The starting design was an antibody Fv that adopted no well-defined pose on its target, a STAS domain-containing protein from Pseudonocardiaceae. All structures and changes in binding described here came from computation, not experiment.

Target sequence: MSAPRELSLTWTSPAPDVVTVAPDGDLDYATSDALADAVAALLDERPGIRELRIDCAGIEYCDSYGLSSLLMVRRRTHAAGVVLHLNNRSGALERLLRVTSTLEHLTGAGGSAREQKLDT

Starting design: VH: QVQLVQSGAEVKKPGSSVKVSCKASGGGSSYGIISWVRQAPGQGLEYLGYIFRKVGKPNYNEKFKGRVTITADKSTSTAYMELSSLRSEDTAVYYCARLELDPRTADAALDVWGQGTMVTVSS VL: DVVMTQSPLSLPVTLGQPASISCRSSQSLVDSKGTNWLNWFQQRPGQSPRRLIYKASKRDSGVPDRFSGSGSGTDFTLKISRVEAEDVGVYYCMQTIGGPFTFGQGTKLEIK

Backbone model:
């Protein structure tokens, strides 16, 4: 279901097994479910996806509800064996992820990319 | 108005442990990171670590890693700090403080502090 | 760890006179966007610390304008233009550029 008007999602598929989503606006209480729910629907509809890229350039605001949405996306992609990327993170988002100790979890060695290379 | 209320003073023997609680009450925050800071008598502030309550993942000052355990109970808005193998040098006032992050700029503030919990370690 | 060093550690001041406190860091506190991640705190006798200044130079809500912060990189200064009796206490700088966050030793401000 679509998010409130203050968040829009633009979807592209640069390869048959790769999907990019570009959120534009705020990730907050009102919009946090929209991104996570859209990803869940994507994973259900296209089980052949191997990689999901989130283009973070348009994320203007991310509070604790927004961060919870990103963590849910990470949980769902990991469970599905889909590699998650958070591309084009702003300096503010990068720092939020560092201070909350979530950067490595969302982008790093614990991600699904290495597990997929190891035929997980 | 957010308030942080800590558990009461403790007197402990060397080698034992202490667990201090910190309950948040009042208005909500976009980031509920609870930090722990201590202050020995007549001395400065020393950062122990923090926990992001929504994730439950602690981050520790390396000086205390292995002796300090920081946890949170999401359902009660309460964070805990446990310090083990107590020594006389651990005698201090232990504060919890909210680390508030500005969601737009990631500015970090210890803007709300608990009242402090005196922990005295004596034989 | 980033080491924060304050001077002076003891600062007796006559009422109505200015006060200046220095804070130096062992590493730069400026990020790639030019933001200096340095805070100043005040701890009045018997009270919990209170934040005065963030991002090196921005006053927190409710902080009187006689308090000002300046500096960049590794050198920072807190100034009080005219000291009042209520300003007695210990002042700390704190860096938030990286974990663990660290404090200076504190500067005890006293009225002569």
């Amino acid at each position: 279901m679509s998010a409130p008007r203050e968040l829009s999602l633009t979807w592209t598929s640069p390869a048959p097994d790769v999907v990019t989503v570009a959120p534009d606006g705020d990730l907050d209480y009102a919009t946090s479910d929209a991104l996570a729910d859209a990803v869940a629907a994507l994973l259900d509809e296209r089980p052949g996806i191997r990689e999901l890229r989130i283009d973070c350039a348009g994320i203007e605001y991310c509070d604790s509800y927004g961060l919870s949405s990103l963590l849910m996306v990470r949980r769902r992609t990991h469970a599905a064996g889909v590699v998650l990327h958070l591309n084009n993170r702003s300096g503010a988002l990068e720092r939020l992820l560092r201070v909350t100790s979530t950067l490595e979890h969302l982008t790093g060695a614990g991600g699904s990319a290495r597990e997929q290379k190891l035929d997980t | 108005q957010v308030q942080l209320v800590q558990s009461g003073a403790e007197v402990k023997k060397p080698g034992s442990s202490v667990k201090v609680s910190c309950k948040a009450s009042g208005g909500g925050s976009s980031y509920g990171i609870i930090s722990w800071v201590r202050q020995a008598p007549g001395q400065g502030l020393e950062y122990l670590g923090y926990i992001f309550r929504k994730v439950g993942k602690p981050n520790y000052n390396e000086k205390f890693k292995g002796r300090v355990t920081i946890t949170a109970d999401k359902s009660t808005s309460t964070a805990y700090m446990e310090l083990s193998s107590l020594r006389s040098e651990d005698t201090a006032v232990y504060y919890c403080a909210r680390l508030e992050l500005d969601p737009r700029t990631a500015d970090a503030a210890l803007d709300v502090w608990g009242q402090g919990t005196m922990v005295t370690v004596s034989s | 760890d980033v080491v924060m060093t304050q001077s002076p550690l003891s600062l007796p001041v006559t009422l109505g006179q200015p006060a200046s406190i220095s804070c130096r860091s062992s590493q730069s506190l400026v990020d790639s966007k030019g933001t200096n991640w340095l805070n100043w705190f005040q701890q009045r006798p018997g009270q919990s610390p209170r934040r005065l200044i963030y991002k090196a130079s921005k006053r927190d809500s409710g902080v009187p304008d006689r308090f000002s912060g300046s500096g960049s990189g590794t050198d920072f200064t807190l100034k009080i233009s005219r000291v009042e009796a209520e300003d007695v206490g210990v002042y700390y700088c704190m860096q938030t550029i990286g974990g663990p966050f660290t404090f200076g030793q504190g500067t005890k401000l006293e009225i002569k």

Residues are numbered sequentially along each chain. The prefixes H: and L: mark the antibody's heavy and light chains, and unprefixed residues belong to the target. Each mutant was made from, and compared with, the best design up to that point, called the reference.

## Mutant 1: CDR-H1 and CDR-H2

H:S30L/H:Y50G reduced predicted binding. One mutation added a hydrophobic side chain and the other removed an aromatic ring, but neither design had a reliable pose from which to explain the loss. The starting design remained the reference.

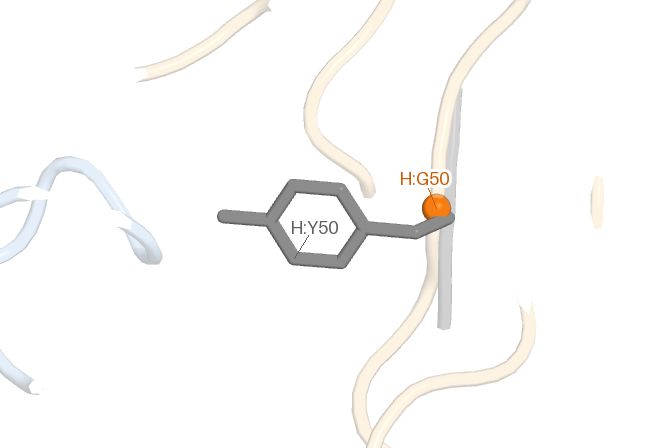
H:Y50G with the old binder superposed on the new pose; close-ups show old side chains in gray, new ones in orange and target residues in blue, though none is near enough here. Throughout, dashed lines are the polar contacts of just the one model drawn; only those that persist from model to model count as bonds in the text.

## Mutant 2: CDR-H3

With H:P103M, predicted binding was far stronger. The Fv now took a defined pose, in which H:Met103 packed between the target's loop residues Ile59, Tyr61 and Cys62 and its helical residues Ala92, Leu93 and Leu96. It also formed a backbone-to-backbone hydrogen bond with Cys62. Flexible methionine plausibly suited this hydrophobic pocket, while removing proline may have freed the backbone to pair. This mutant became the reference.

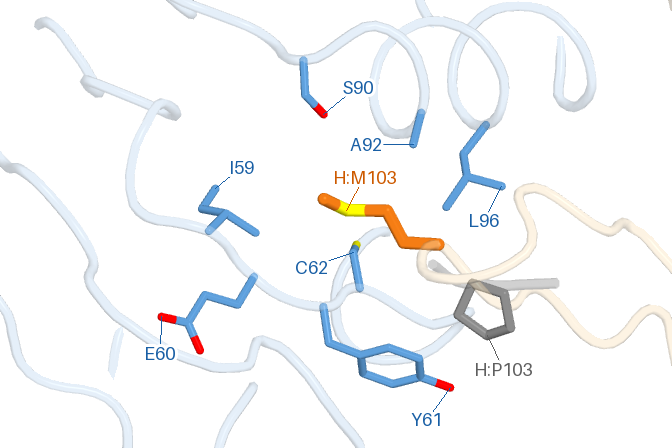
H:P103M among Ile59, Tyr61, Cys62, Ala92 and Leu96.

## Mutant 3: CDR-H1 and CDR-H2

H:Y31T/H:F52L greatly reduced predicted binding. H:Thr31 packed against Tyr65, which the tyrosine had only grazed. H:Leu52, however, kept Leu67 and Leu71 while losing the phenylalanine's reach to Thr100 and Thr102, and CDR-H3 lost packing against Ser64, Leu96 and Val99. This wider loosening may explain the result, which could not be assigned to either mutation alone.

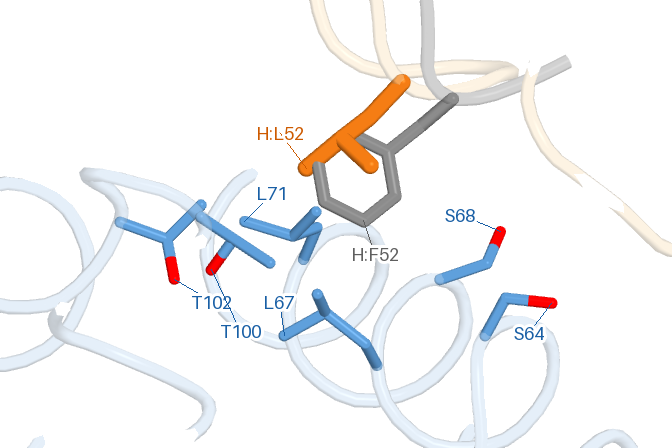
H:F52L beside Leu67, Leu71, Thr100 and Thr102.

## Mutant 4: CDR-H1 and CDR-H3

Predicted binding of H:G28T/H:R104D was weaker. Position H:28 traded a marginal contact with Tyr29 for one with Tyr65. H:Arg104 had lain against Tyr61, whereas the shorter aspartate only brushed it and Glu60. Lost packing and neighboring negative charges were plausible costs, although contacts also shifted elsewhere in CDR-H3.

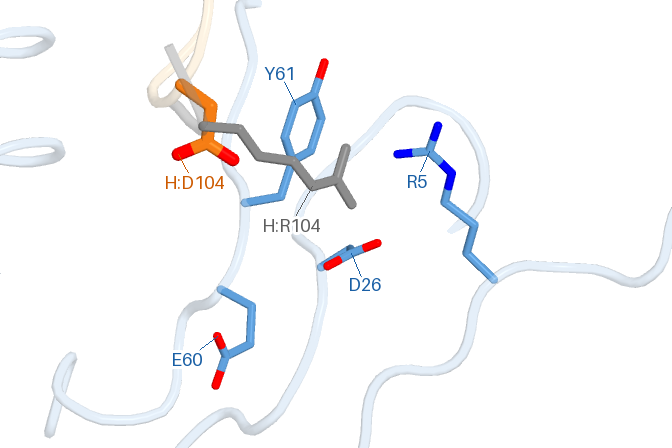
H:R104D near Glu60 and Tyr61.

## Mutant 5: CDR-H3

H:D102W/H:R104I made predicted binding much weaker. H:Asp102 and H:Arg104 had both rested on Tyr61, and with bulky hydrophobic residues in their place the Fv no longer had a dependable pose. The polar pair may have helped present H:Met103 to its pocket.

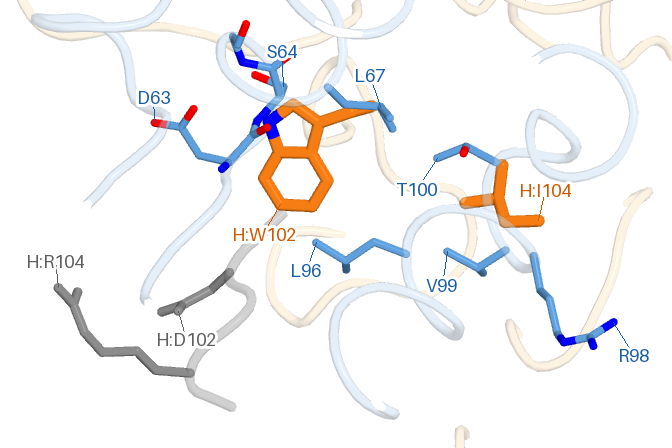
H:D102W/H:R104I superposed on the earlier pose, with Asp63, Ser64, Tyr65, Leu96 and Val99.

## Mutant 6: CDR-H1

On its own, H:G28T left predicted binding essentially unchanged. The glycine had scarcely touched Tyr29, and the threonine made no lasting contact. This pointed to H:R104D as the likely liability in mutant 4. The reference still carried only H:P103M.

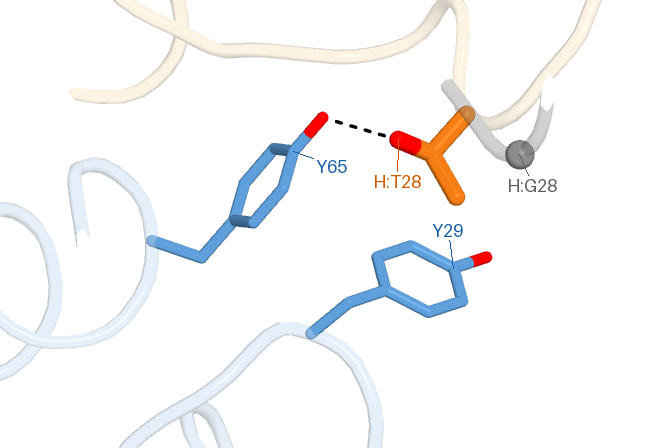
H:G28T near Tyr29 and Tyr65, with the old binder superposed on the new pose.

## Mutant 7: CDR-H2 and CDR-H3

For H:R53S/H:L101F, predicted binding was sharply reduced. Serine at H:53 gave up the arginine's hydrogen bond to Tyr65. H:Phe101 retained the leucine's contacts with Ser64, Leu96 and Thr100 but exchanged Asp63 for Leu67, and H:Ala108 came away from Val99. The missing bond, a poorly accommodated ring or both could have been responsible.

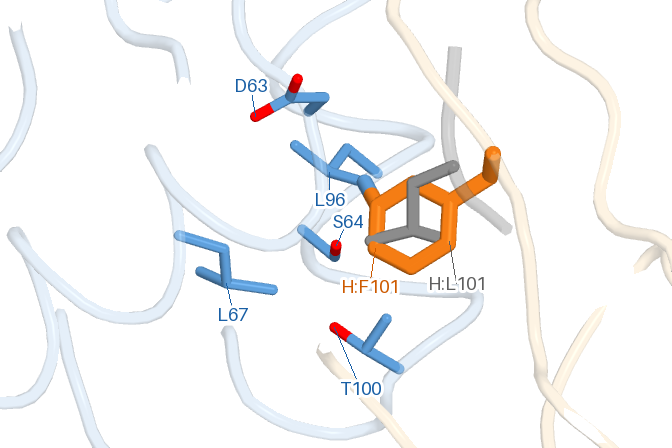
H:L101F among Asp63, Ser64, Leu67, Leu96 and Thr100.

## Mutant 8: CDR-H1 and CDR-H2

H:Y31G/H:K57F improved predicted binding. Position H:31 remained at the fringe of Tyr65. H:Phe57 lay against Leu71 and His105, as the lysine had, and nearby H:Val55 gained packing with Met72. An aromatic ring probably suited this helical surface better than a charged chain, though the glycine may also have contributed. Both mutations entered the reference.

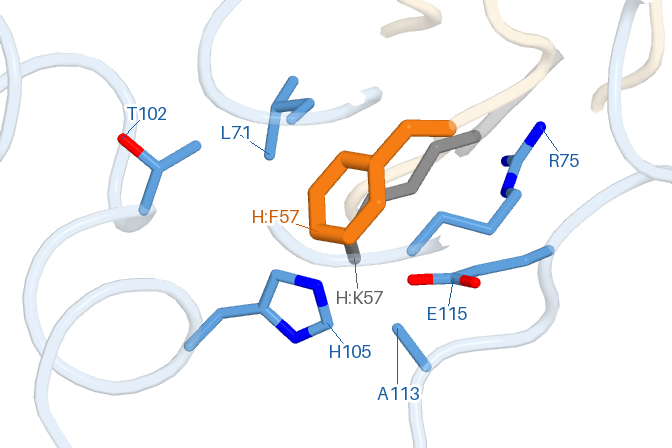
H:K57F beside Leu71, Arg75 and His105.

## Mutant 9: CDR-H3

H:L99A gave weaker predicted binding. Neither residue made steady contact with the target, so the effect was presumably indirect. Although some contacts formed elsewhere, H:Leu101 lost Asp63 and Leu96, and H:Met103 lost Ile59, suggesting that H:Leu99 supported the shape of the loop.

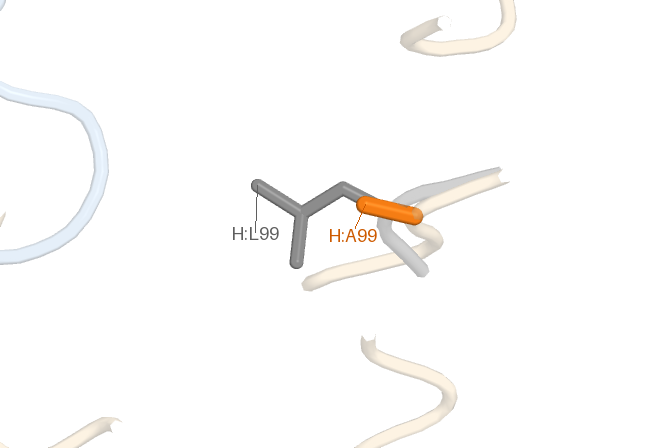
H:L99A, with no target residue near enough to show.

## Mutant 10: CDR-H1 and CDR-H2

After H:G31A/H:F57Y, predicted binding was about the same. H:Ala31 still only skimmed Tyr65, while H:Tyr57 kept Leu71 and His105 and added Thr102. Either aromatic ring seemed acceptable there, and the reference was retained.

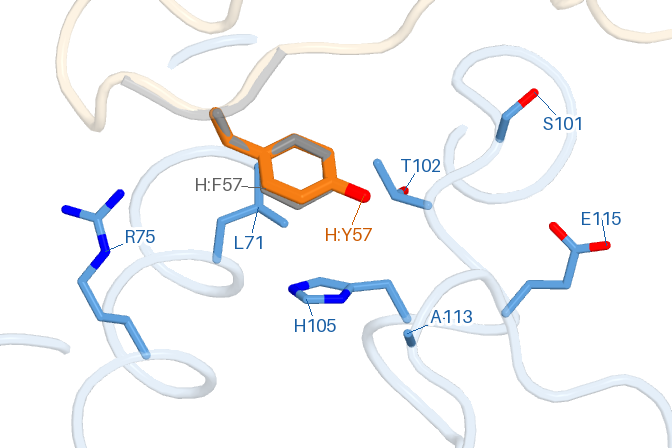
H:F57Y beside Leu71, Thr102 and His105.

## Mutant 11: CDR-H1

H:G28T, now made in the newer reference, again left predicted binding effectively unchanged. The glycine had no persistent contact, whereas the threonine made a backbone hydrogen bond to Tyr65. Such a peripheral bond may only have replaced one with water, and the mutation was not kept.

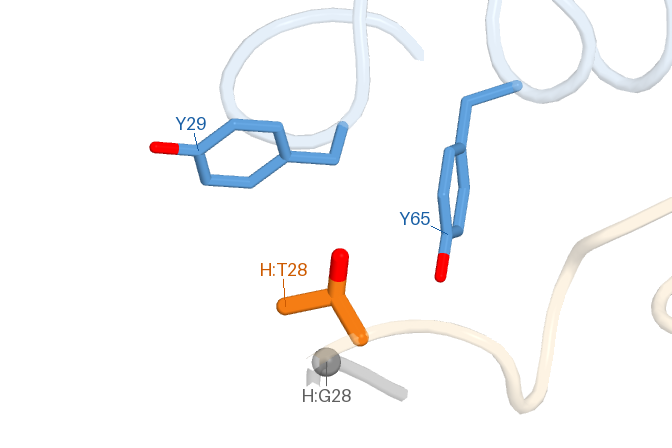
H:G28T with Tyr29 and Tyr65.

## Mutant 12: CDR-H1 and CDR-L1

Predicted binding of H:I33Q/L:W37N was far weaker. H:Ile33 had packed against Ser64, and L:Trp37 against Arg95. Their polar replacements made only glancing contacts, and H:Leu101 shifted from Asp63 and Leu96 toward Val99. The amides probably could not replace the nonpolar surface of a branched chain and a broad ring, though the two effects were not separated.

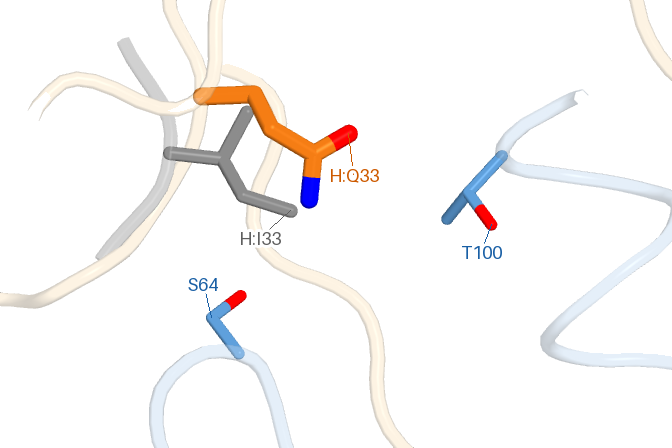
H:I33Q near Ser64 and Thr100.

## Mutant 13: CDR-H2 and CDR-H3

H:F52L/H:M103W produced no appreciable change in predicted binding. H:Leu52 gained Ser64 but lost Leu71, Thr100 and Thr102. H:Trp103 occupied much of the methionine's site, giving up Ile59, Leu96 and the bond to Cys62 while hydrogen bonding to the Glu60 backbone. New contacts elsewhere, with Ser68, Arg95 and Arg98, may have offset the losses. Neither mutation was carried forward.

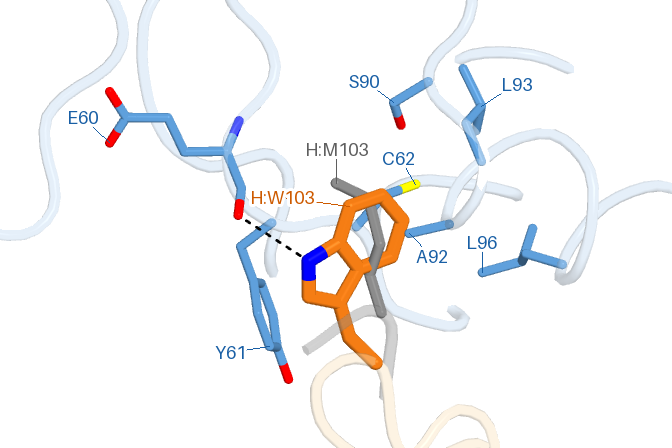
H:M103W among Glu60, Tyr61, Cys62, Ala92 and Leu93.

## Mutant 14: CDR-L3

With L:T96D/L:G99F, predicted binding was stronger. L:Asp96 preserved a backbone hydrogen bond to Arg95 and replaced the threonine's other hydrogen bond with a salt bridge. L:Phe99 packed against Ser101, which the glycine had hardly reached. H:Asn59 also gained a bond to the Thr100 backbone, although H:Phe52 lost Thr100 and Thr102. Charge pairing and added packing could both have helped, and this mutant became the reference.

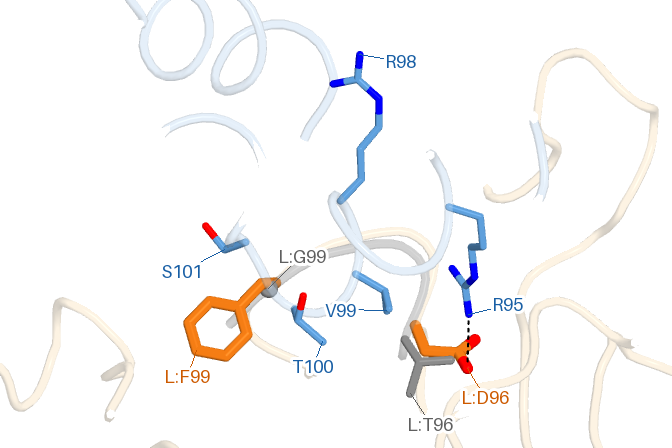
L:T96D/L:G99F beside Arg95, Arg98, Val99 and Ser101.

## Mutant 15: CDR-H1 and CDR-H2

H:G32A/H:Y50W reduced predicted binding. H:Ala32 sat more closely against Ser64 and Tyr65 than the glycine had. H:Trp50 covered Val99 as well as Thr100, but lost the tyrosine's hydrogen bond to the Thr100 backbone. That bond, or glycine's conformational freedom, may have mattered more than the extra packing.

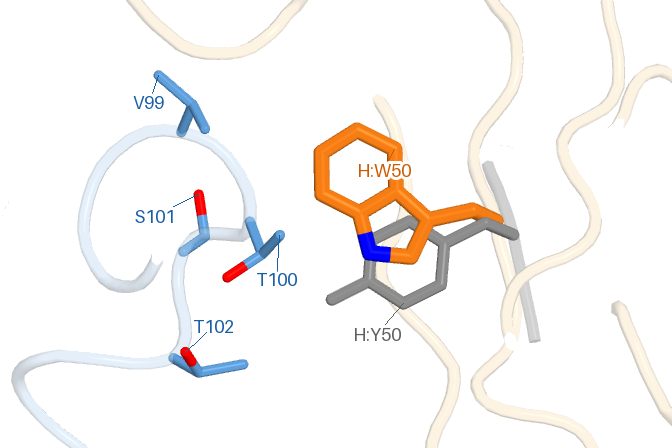
H:Y50W next to Val99 and Thr100.

## Mutant 16: CDR-H3 and CDR-L3

For H:L101Y/L:F99E, predicted binding was much weaker. H:Tyr101 kept Leu96 and reached Val99 but lost Asp63, Ser64 and Thr100. L:Glu99 still met Ser101, now with a charge in place of a ring. As in mutant 7, an aromatic residue at H:101 may have fitted poorly, but a second mutation again obscured the cause.

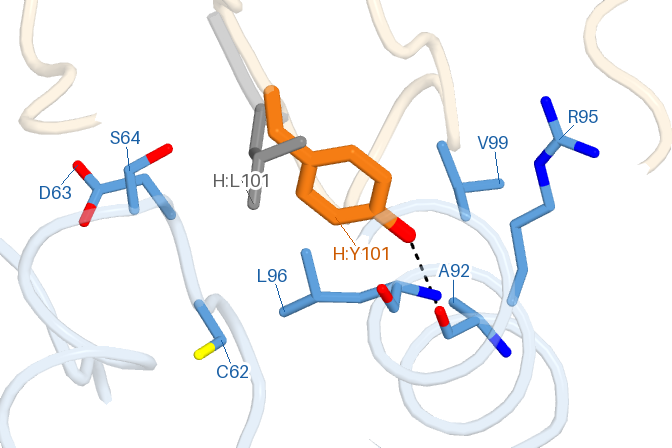
H:L101Y among Asp63, Ser64, Leu96 and Val99.

## What the target favored

The best design was mutant 14, carrying H:Y31G/H:K57F/H:P103M/L:T96D/L:G99F. Its interface was modelled with confidence, and its predicted binding was far stronger than that of the starting design.

Final design: VH: QVQLVQSGAEVKKPGSSVKVSCKASGGGSSGGIISWVRQAPGQGLEYLGYIFRKVGFPNYNEKFKGRVTITADKSTSTAYMELSSLRSEDTAVYYCARLELDMRTADAALDVWGQGTMVTVSS VL: DVVMTQSPLSLPVTLGQPASISCRSSQSLVDSKGTNWLNWFQQRPGQSPRRLIYKASKRDSGVPDRFSGSGSGTDFTLKISRVEAEDVGVYYCMQDIGFPFTFGQGTKLEIK

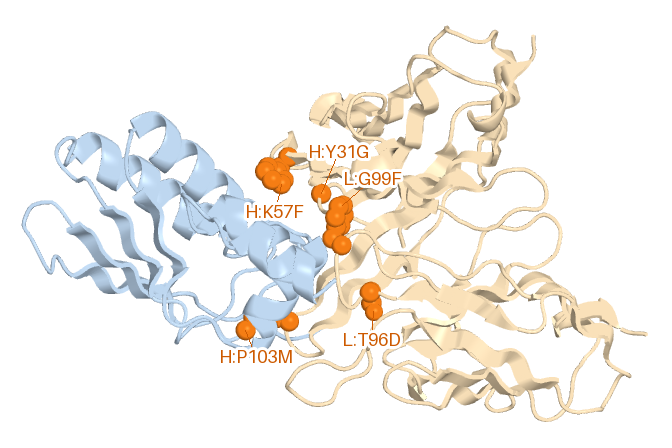
The final complex, with the target pale blue, the binder pale orange and side chains that differ from the start as orange spheres.

The predictions most clearly favored a large hydrophobic residue at H:103, between the Ile59–Cys62 loop and the helix bearing Ala92. Methionine far outperformed proline, and tryptophan was tolerated alongside H:F52L. Around it, they favored leucine at H:99 for apparent loop support, leucine at H:101, and H:Asp102 and H:Arg104 against Tyr61.

The other preferences rested on paired mutations. They pointed to an aromatic ring at H:57 against Leu71 and His105, beside the packing of H:Phe52 and H:Val55, and to H:Tyr50 bonded to the Thr100 backbone. On the light chain, L:Trp37 and L:Asp96 suited Arg95, and L:Phe99 suited Ser101.

The predictions disfavored shortening H:Leu99 and, with less certainty about individual causes, aromatic residues at H:101, an acid at H:104, bulky hydrophobic residues on both sides of H:103, loss of H:Arg53, and polar replacements for H:Ile33 and L:Trp37. An added hydrogen bond at the rim, from H:28, brought no predicted benefit.